# Antibody substitutions against a COQ10 START domain protein

The target is the Coenzyme Q-binding protein COQ10 START domain-containing protein from a SAR86 cluster bacterium.

Target sequence: MPSNFNYEEFIAKDSKEVFELISNFEDYKNFLPGCTDSEILSRTKDYDIGRLNFNFFNKDYFIESRNSKMPTELNIKQLKGPFNSLDASWKVVEKDLGCLVIFSVEFNAPILLRPFMQQSLIDTFASKFISAFLKKVS

Starting antibody Fv, with its heavy (H:) and light (L:) chains each numbered sequentially: VH: DVQLQESGPSLVKPSQTLSLTCSVTGDSITRQSWSWIRKFPGNRLEYMGYVSSSGKAHYNPSLKSRISITRDTSKNQYYLDLNSVTTEDTATYYCANGLFEYWGQGTLVTVSA VL: DIVLTQSPATLSVTPGNSVSLSCRASQSDVNIVHWYQQKSHESPRLLIKYDNILESGIPSRFRGRGRGTRFRLSINSVETEDFGMYFCQQDWNHQKTFGGGTKLEIK

Computed backbone of the complex, before any changes:
Amino acid sequence: MPSNFNYEEFIAKDSKEVFELISNFEDYKNFLPGCTDSEILSRTKDYDIGRLNFNFFNKDYFIESRNSKMPTELNIKQLKGPFNSLDASWKVVEKDLGCLVIFSVEFNAPILLRPFMQQSLIDTFASKFISAFLKKVS
Amino acid sequence: DVQLQESGPSLVKPSQTLSLTCSVTGDSITRQSWSWIRKFPGNRLEYMGYVSSSGKAHYNPSLKSRISITRDTSKNQYYLDLNSVTTEDTATYYCANGLFEYWGQGTLVTVSA
Amino acid sequence: DIVLTQSPATLSVTPGNSVSLSCRASQSDVNIVHWYQQKSHESPRLLIKYDNILESGIPSRFRGRGRGTRFRLSINSVETEDFGMYFCQQDWNHQKTFGGGTKLEIK
């Protein structure tokens, strides 16, 4: 059974500027909680493959993802990482005095961890990452 | 299309430094990661290390004391330096991108007195 | 150290028959591999990435699967152009390791 988290917020800033900050995958090591590295492993015409490294509680994790970037949307699909699957997206919708930032993620935890994956814990972790992005764009 | 070409000496004496260049065409080397791999006689492949899109290098621990991988973004080239070579370093050396999707032609380097 | 064990070391096959090449990881943290072909006097060629994603331009007779630490490359109806070396490769924690290879040769 997949887990998910959805978030949206209005930002009183230019949508193009906000999207450039959110979609700069290689900058994530400079502001995401626990992120120790972010890099592009390869680029193709249709997508990039990137890697994010994390350290939480003295344990190292990493995710390799297919990153598809369109003018106002970034889609991130796990190819290799700690989840059975993970699909995330950022969308930035232009509005009269700013933009609406929309984030969603859907994921499946490993079978051994599923009984312990509660929505409140998911919301707590996702909110930390969202807060870091919002601070970057504010 | 991205293309890679190795260049450098084909013969190196023991205890010297093996230095190779990979010339990349078709894209900027700052846009992804770039690797060195070698193939020994007997068809054994060994990953040596890579330089990331941000310019950080990562090395195979078995080589960490002897290896350096650097790049020059103005020339669109990246480099392998392998110090203190022995005859066991005789191999065909390849450059490739970060996921080994594109490979150079390879260059045979013989280490011999 | 992470070891990838490929078996068999050599596999003889008559063209038209199907084969399966094995790759096994020494530790459970390895759960995805990539597969490469190398023909005589050529550079290695990526066939399959992330267990089962076929690289562009690779014939659909090649197929990859992985479960746990066991990985397989299948070639349905081997063609004469398929003979050569096959390597699996893993990338766990910045440590990239190749298997020892399987030589596919004509029977």

Every structure here is computed, and every statement about binding is a prediction drawn from those models rather than a measurement.

## 1. L:p.Asp91Val

The starting design is the first template. In CDR-L3, L:Asp91 forms a salt bridge with target Arg51, makes a backbone hydrogen bond to target Lys80 and sits near the like-charged target Glu64. The valine mutant comes out far behind in the prediction. No reliable binding arrangement emerges, perhaps because a branched hydrocarbon suits this charged patch poorly.

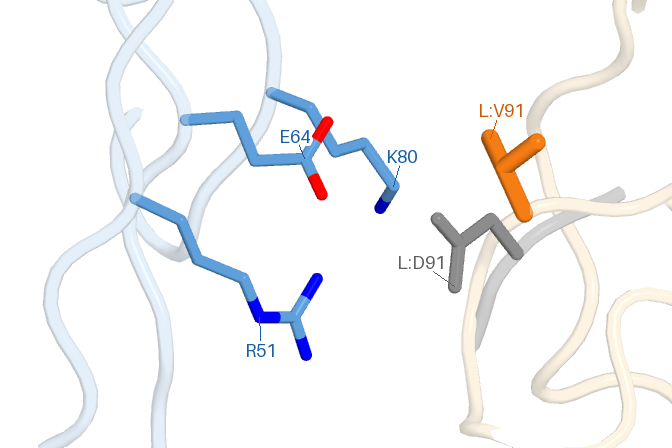
L:p.Asp91Val beside target Arg51, Glu64 and Lys80, with the old side chain gray, the new one orange and target residues blue. The close-ups each come from a single predicted structure, whose polar contacts are dashed; only those that persist from model to model count as bonds in the text.

## 2. H:p.Ser33Asn + L:p.Ile53Leu

H:Ser33, in CDR-H1, hydrogen-bonds to target Glu39 and the Ile40 backbone and rests on Leu41. L:Ile53, in CDR-L2, only grazes target Arg66 and Leu79. The prediction leaves this pair about level with the template, which stays.

H:Asn33 keeps only the Leu41 contact, and L:Leu53 settles against target Leu79. H:Gln32 gains a hydrogen bond to the target Arg43 backbone, while the L:Asp91 salt bridge disappears. Gains and losses may cancel.

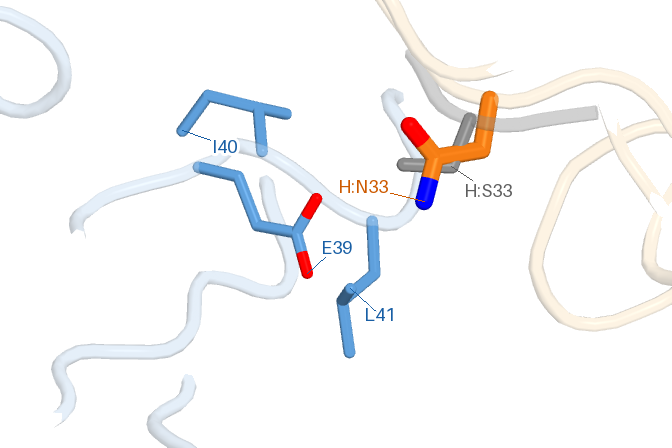
H:p.Ser33Asn with target Glu39, Ile40 and Leu41.

## 3. H:p.Ser52Ala

In CDR-H2, H:Ser52 lies against target Glu39. Alanine makes little difference to the prediction and is not adopted. It scarcely reaches Glu39, and H:Ser33 loses its hydrogen bond to that residue, suggesting that neither contact matters much.

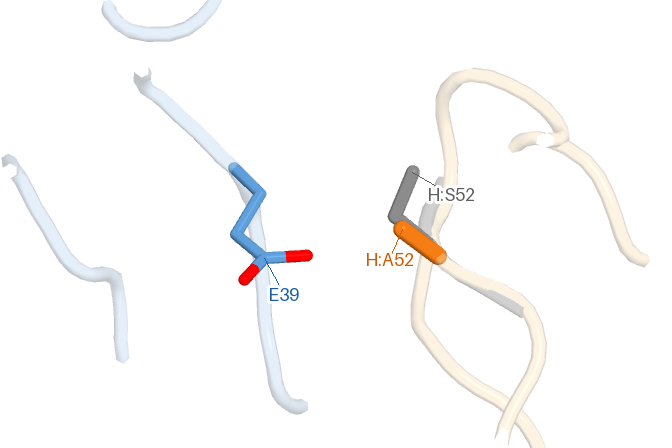
H:p.Ser52Ala with target Glu39.

## 4. H:p.Asn97Tyr

H:Asn97, in CDR-H3, just brushes target Ser42. With tyrosine here, the mutant falls far behind in the prediction. The ring finds no lasting target contact, and H:Ser33 loses its side-chain hydrogen bonds to target Glu39 and Ile40. The added bulk may disturb the neighboring loops.

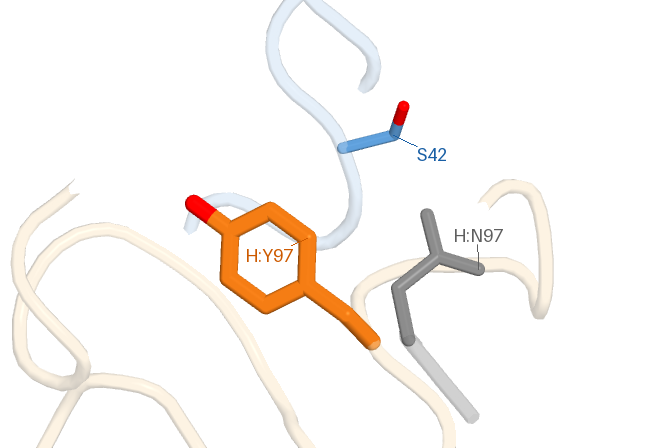
H:p.Asn97Tyr with target Ser42.

## 5. L:p.Asp91Asn

Asparagine keeps the shape of L:Asp91, the partner of target Arg51 and Lys80, but removes its charge. This mutant comes out behind in the prediction. L:Asn91 loses both interactions and only skims target Glu64, and new heavy-chain hydrogen bonds to the target Arg43 backbone do not compensate. Together with valine, this suggests that an acid helps between the two basic residues.

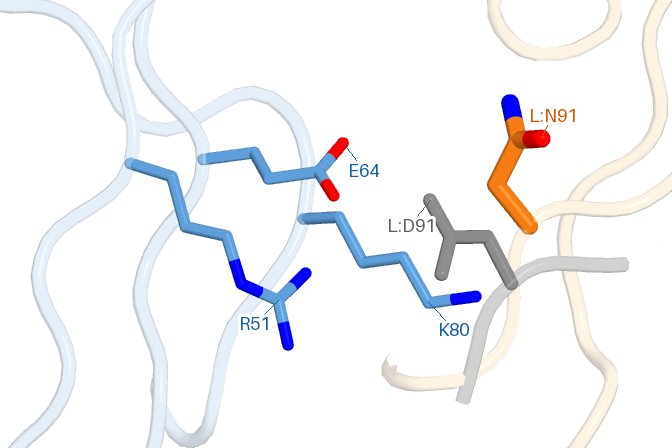
L:p.Asp91Asn with target Arg51, Glu64 and Lys80.

## 6. H:p.Ser33Ala

This substitution removes the hydroxyl through which H:Ser33 bonds to target Glu39 and the Ile40 backbone. The mutant comes out ahead in the prediction and becomes the template.

H:Ala33 retains the backbone-to-backbone hydrogen bond with target Ile40 and the contact with Leu41, while H:Gln32 gains a bond to the target Arg43 backbone. A methyl group probably suits the leucine, and it avoids the cost of stripping water from a hydroxyl.

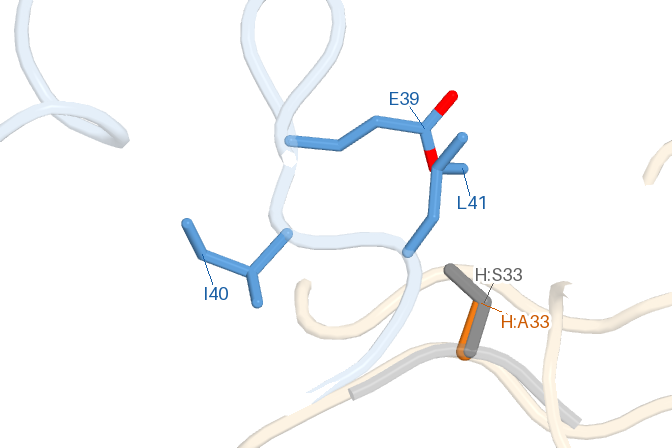
H:p.Ser33Ala with target Glu39, Ile40 and Leu41.

## 7. H:p.Tyr50Phe + L:p.Asp91Glu

H:Tyr50, in CDR-H2, leans on target Glu39 and hydrogen-bonds to it, while L:Asp91 engages target Arg51 and Lys80. The prediction puts the double mutant behind. H:Phe50 keeps the packing but cannot form the hydrogen bond, and L:Glu91 reproduces the aspartate's contacts. The missing hydroxyl is a plausible cause, but the longer acid could also contribute.

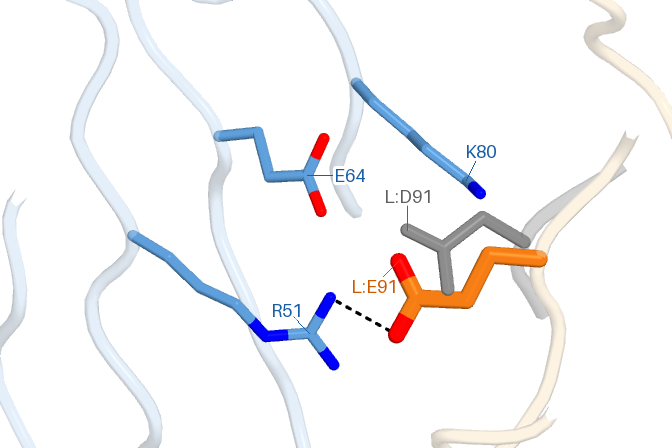
L:p.Asp91Glu with target Arg51, Glu64 and Lys80.

## 8. H:p.Ser53Leu

From CDR-H2, H:Ser53 hydrogen-bonds to Glu26 on a target helix. Leucine leaves the mutant far behind in the prediction. The complex cannot be modeled with confidence, so the reason is tentative: a larger, nonpolar side chain may fit badly beside the carboxylate.

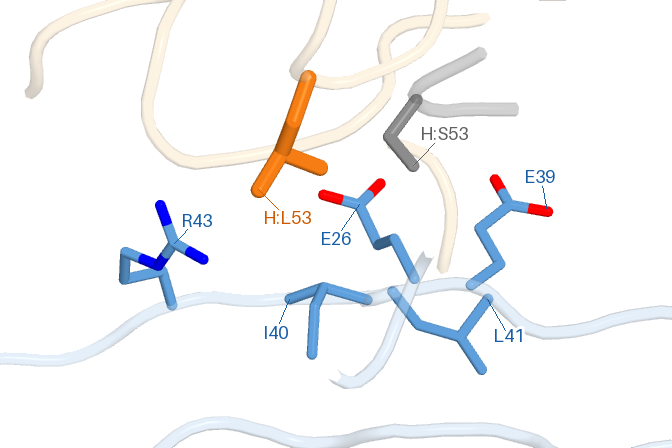
H:p.Ser53Leu with target Glu26, Glu39, Ile40, Leu41 and Arg43.

## 9. H:p.Ala33Val

H:Ala33 pairs its backbone with target Ile40 and touches Leu41. In the prediction, valine comes out behind. It preserves both contacts and adds packing against target Glu39, so more contact is not necessarily better. Its branched side chain may crowd the strand or shield the acid from water.

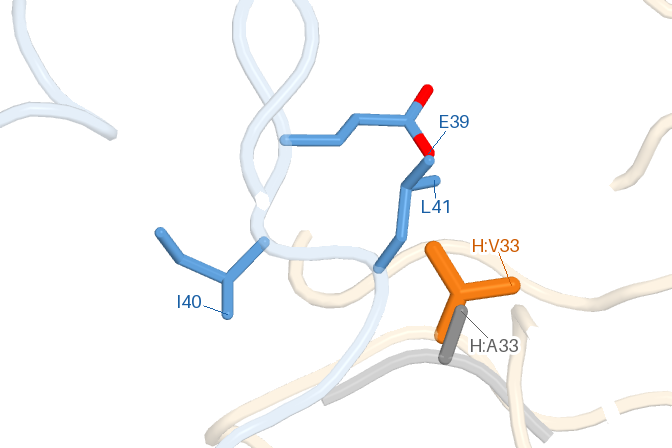
H:p.Ala33Val with target Glu39, Ile40 and Leu41.

## 10. H:p.Arg31Leu

H:Arg31, in CDR-H1, lies against target Arg43 and makes a backbone hydrogen bond to it, despite their shared positive charge. The leucine mutant ends up behind in the prediction. Packing persists, but the hydrogen bond goes. That bond may be worth more than relief from the repulsion, which water can screen.

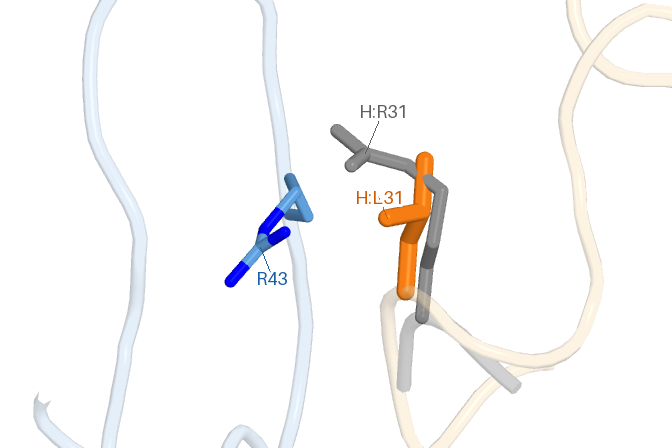
H:p.Arg31Leu with target Arg43.

## 11. H:p.Leu99Gln

H:Leu99, in CDR-H3, nestles against target Leu41, Ser42 and Ile49. Glutamine gives a near tie in the prediction, and the template keeps leucine.

H:Gln99 touches the same residues. H:Glu101 takes up a hydrogen bond to target Tyr47 as L:Lys49 loses one, and the H:Ala33 backbone bond to target Ile40 lapses. Filling this space may matter more than being strictly hydrophobic.

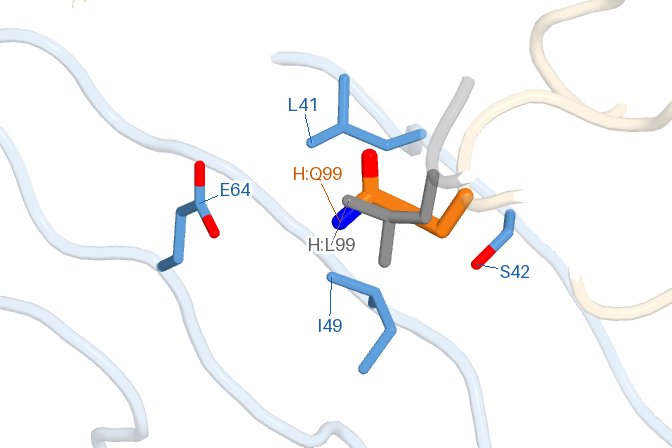
H:p.Leu99Gln with target Leu41, Ser42, Ile49 and Glu64.

## 12. H:p.His58Tyr

H:His58, in CDR-H2, has no persistent contact with the target. Tyrosine brings the mutant out ahead in the prediction, making it the new template.

H:Tyr58 hydrogen-bonds to target Asp37, probably thanks to its longer reach. H:Tyr50 and the L:Asn93 backbone gain bonds to target Arg51, and L:Trp92 meets target Phe62. The L:Asp91 salt bridge is lost, so that pairing alone seems not to explain the aspartate's value.

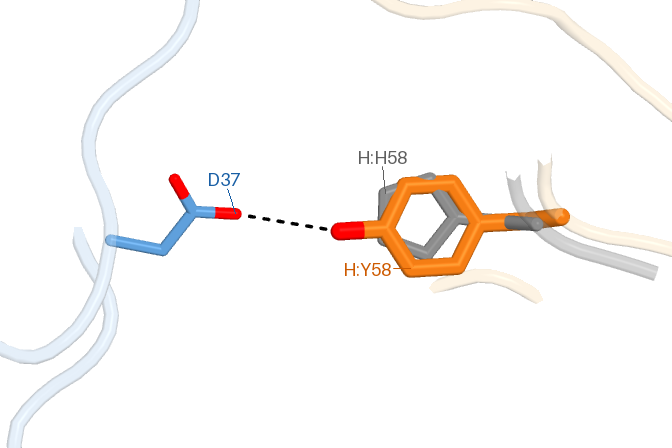
H:p.His58Tyr with target Asp37.

## 13. H:p.Ala33Val + L:p.Tyr50His

In this template, H:Ala33 makes backbone bonds with target Ile40 and Leu41. L:Tyr50, in CDR-L2, covers target Ile49, Leu79 and Lys80 and hydrogen-bonds to Glu64. The pair lands far behind in the prediction.

No dependable model of the complex results. Valine alone was already unfavorable in an earlier template, and the smaller histidine may add to the damage by giving up the tyrosine's broad packing.

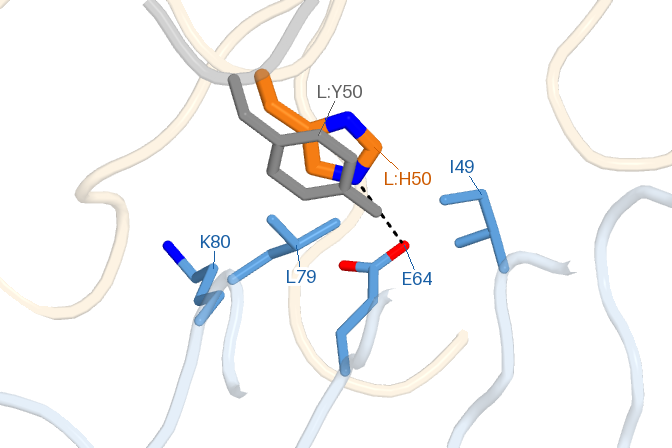
L:p.Tyr50His with target Ile49, Glu64, Leu79 and Lys80.

## 14. L:p.Asn52Leu

L:Asn52 belongs to CDR-L2 but does not steadily touch the target. The prediction places the leucine mutant behind. Leucine makes no lasting contact either, yet H:Tyr50 loses target Arg51, and L:Asn93 loses target Asn53 and Phe62. The effect appears indirect, and local contacts do not explain it.

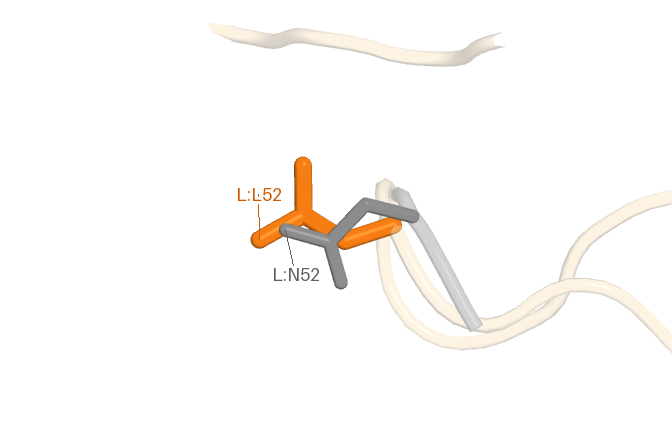
L:p.Asn52Leu, with no target residue near enough to draw.

## 15. H:p.Ser53Glu

H:Ser53 now hydrogen-bonds to both target Glu26 and the Ile40 backbone. With glutamate, the mutant comes out far behind in the prediction.

H:Glu53 keeps the Ile40 bond but loses Glu26 and presses against the like-charged target Glu39. The backbone bond between H:Gly98 and target Leu41 also disappears. A long acid probably crowds this strand, with repulsion adding to the strain.

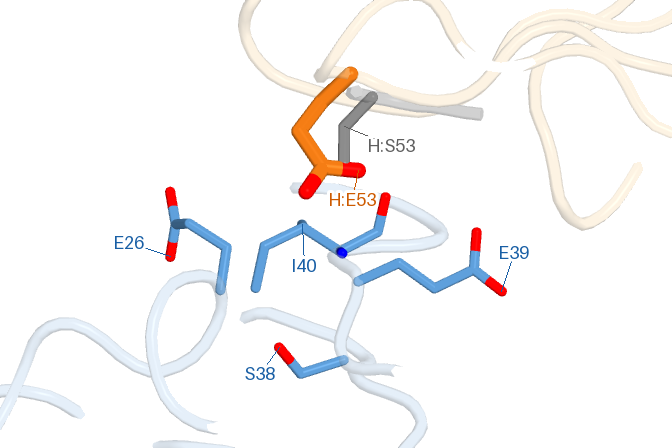
H:p.Ser53Glu with target Glu26, Ser38, Glu39 and Ile40.

## 16. H:p.Ser53Asp + L:p.His94Arg

H:Ser53 bonds to target Glu26 and the Ile40 backbone, while L:His94, in CDR-L3, hydrogen-bonds to target Arg51. Together, the substitutions come out ahead in the prediction, and both are kept.

L:Arg94 forms salt bridges with target Asp37 and Glu39, although it lies near Arg51. H:Asp53 keeps the Ile40 bond and sits near target Glu26 and Glu39. L:Trp92 and L:Asn93 give up some contacts. The salt bridges may outweigh the repulsions, and aspartate may fit where the longer glutamate does not, but neither substitution is tested alone.

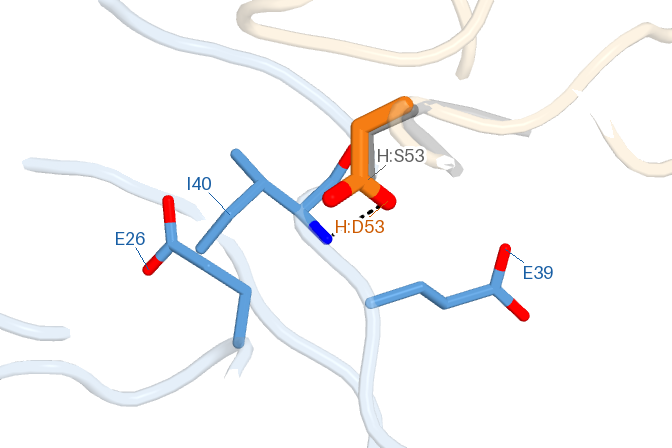
H:p.Ser53Asp with target Glu26, Glu39 and Ile40.

## The resulting design

The best design overall carries H:p.Ser33Ala + H:p.Ser53Asp + H:p.His58Tyr + L:p.His94Arg. It comes out far ahead of the starting antibody in the prediction, with a confidently modeled interface.

Final sequence: VH: DVQLQESGPSLVKPSQTLSLTCSVTGDSITRQAWSWIRKFPGNRLEYMGYVSDSGKAYYNPSLKSRISITRDTSKNQYYLDLNSVTTEDTATYYCANGLFEYWGQGTLVTVSA VL: DIVLTQSPATLSVTPGNSVSLSCRASQSDVNIVHWYQQKSHESPRLLIKYDNILESGIPSRFRGRGRGTRFRLSINSVETEDFGMYFCQQDWNRQKTFGGGTKLEIK

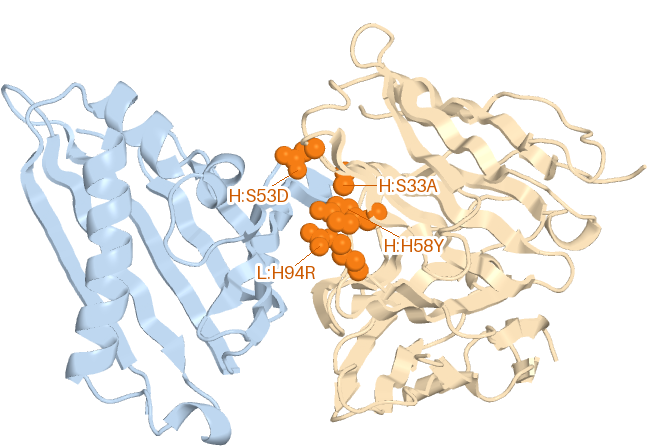
The whole final complex, with the target pale blue, the binder pale orange and side chains that differ from the start as orange spheres.

## What this target wants from a binder

The predictions favor a close fit along the target strand from Asp37 to Arg43, held by backbone hydrogen bonds involving H:Arg31, H:Ala33 and H:Gly98. Alanine does best among the residues tried at H:33, and either leucine or glutamine fills the space at H:99.

Target Asp37 and Glu39 appear to welcome hydrogen-bond donors and positive charge, supplied by H:Tyr58, H:Tyr50 and L:Arg94. Beside them, H:53 seems to need a short, polar side chain. The evidence for L:Arg94 and H:Asp53 applies only to the pair.

Near target Glu64 and Lys80, the models favor keeping aspartate at L:91 and probably the broad ring of L:Tyr50. They disfavor valine at H:33, leucine or glutamate at H:53, tyrosine at H:97, uncharged replacements at L:91, and leucine at H:31 or L:52.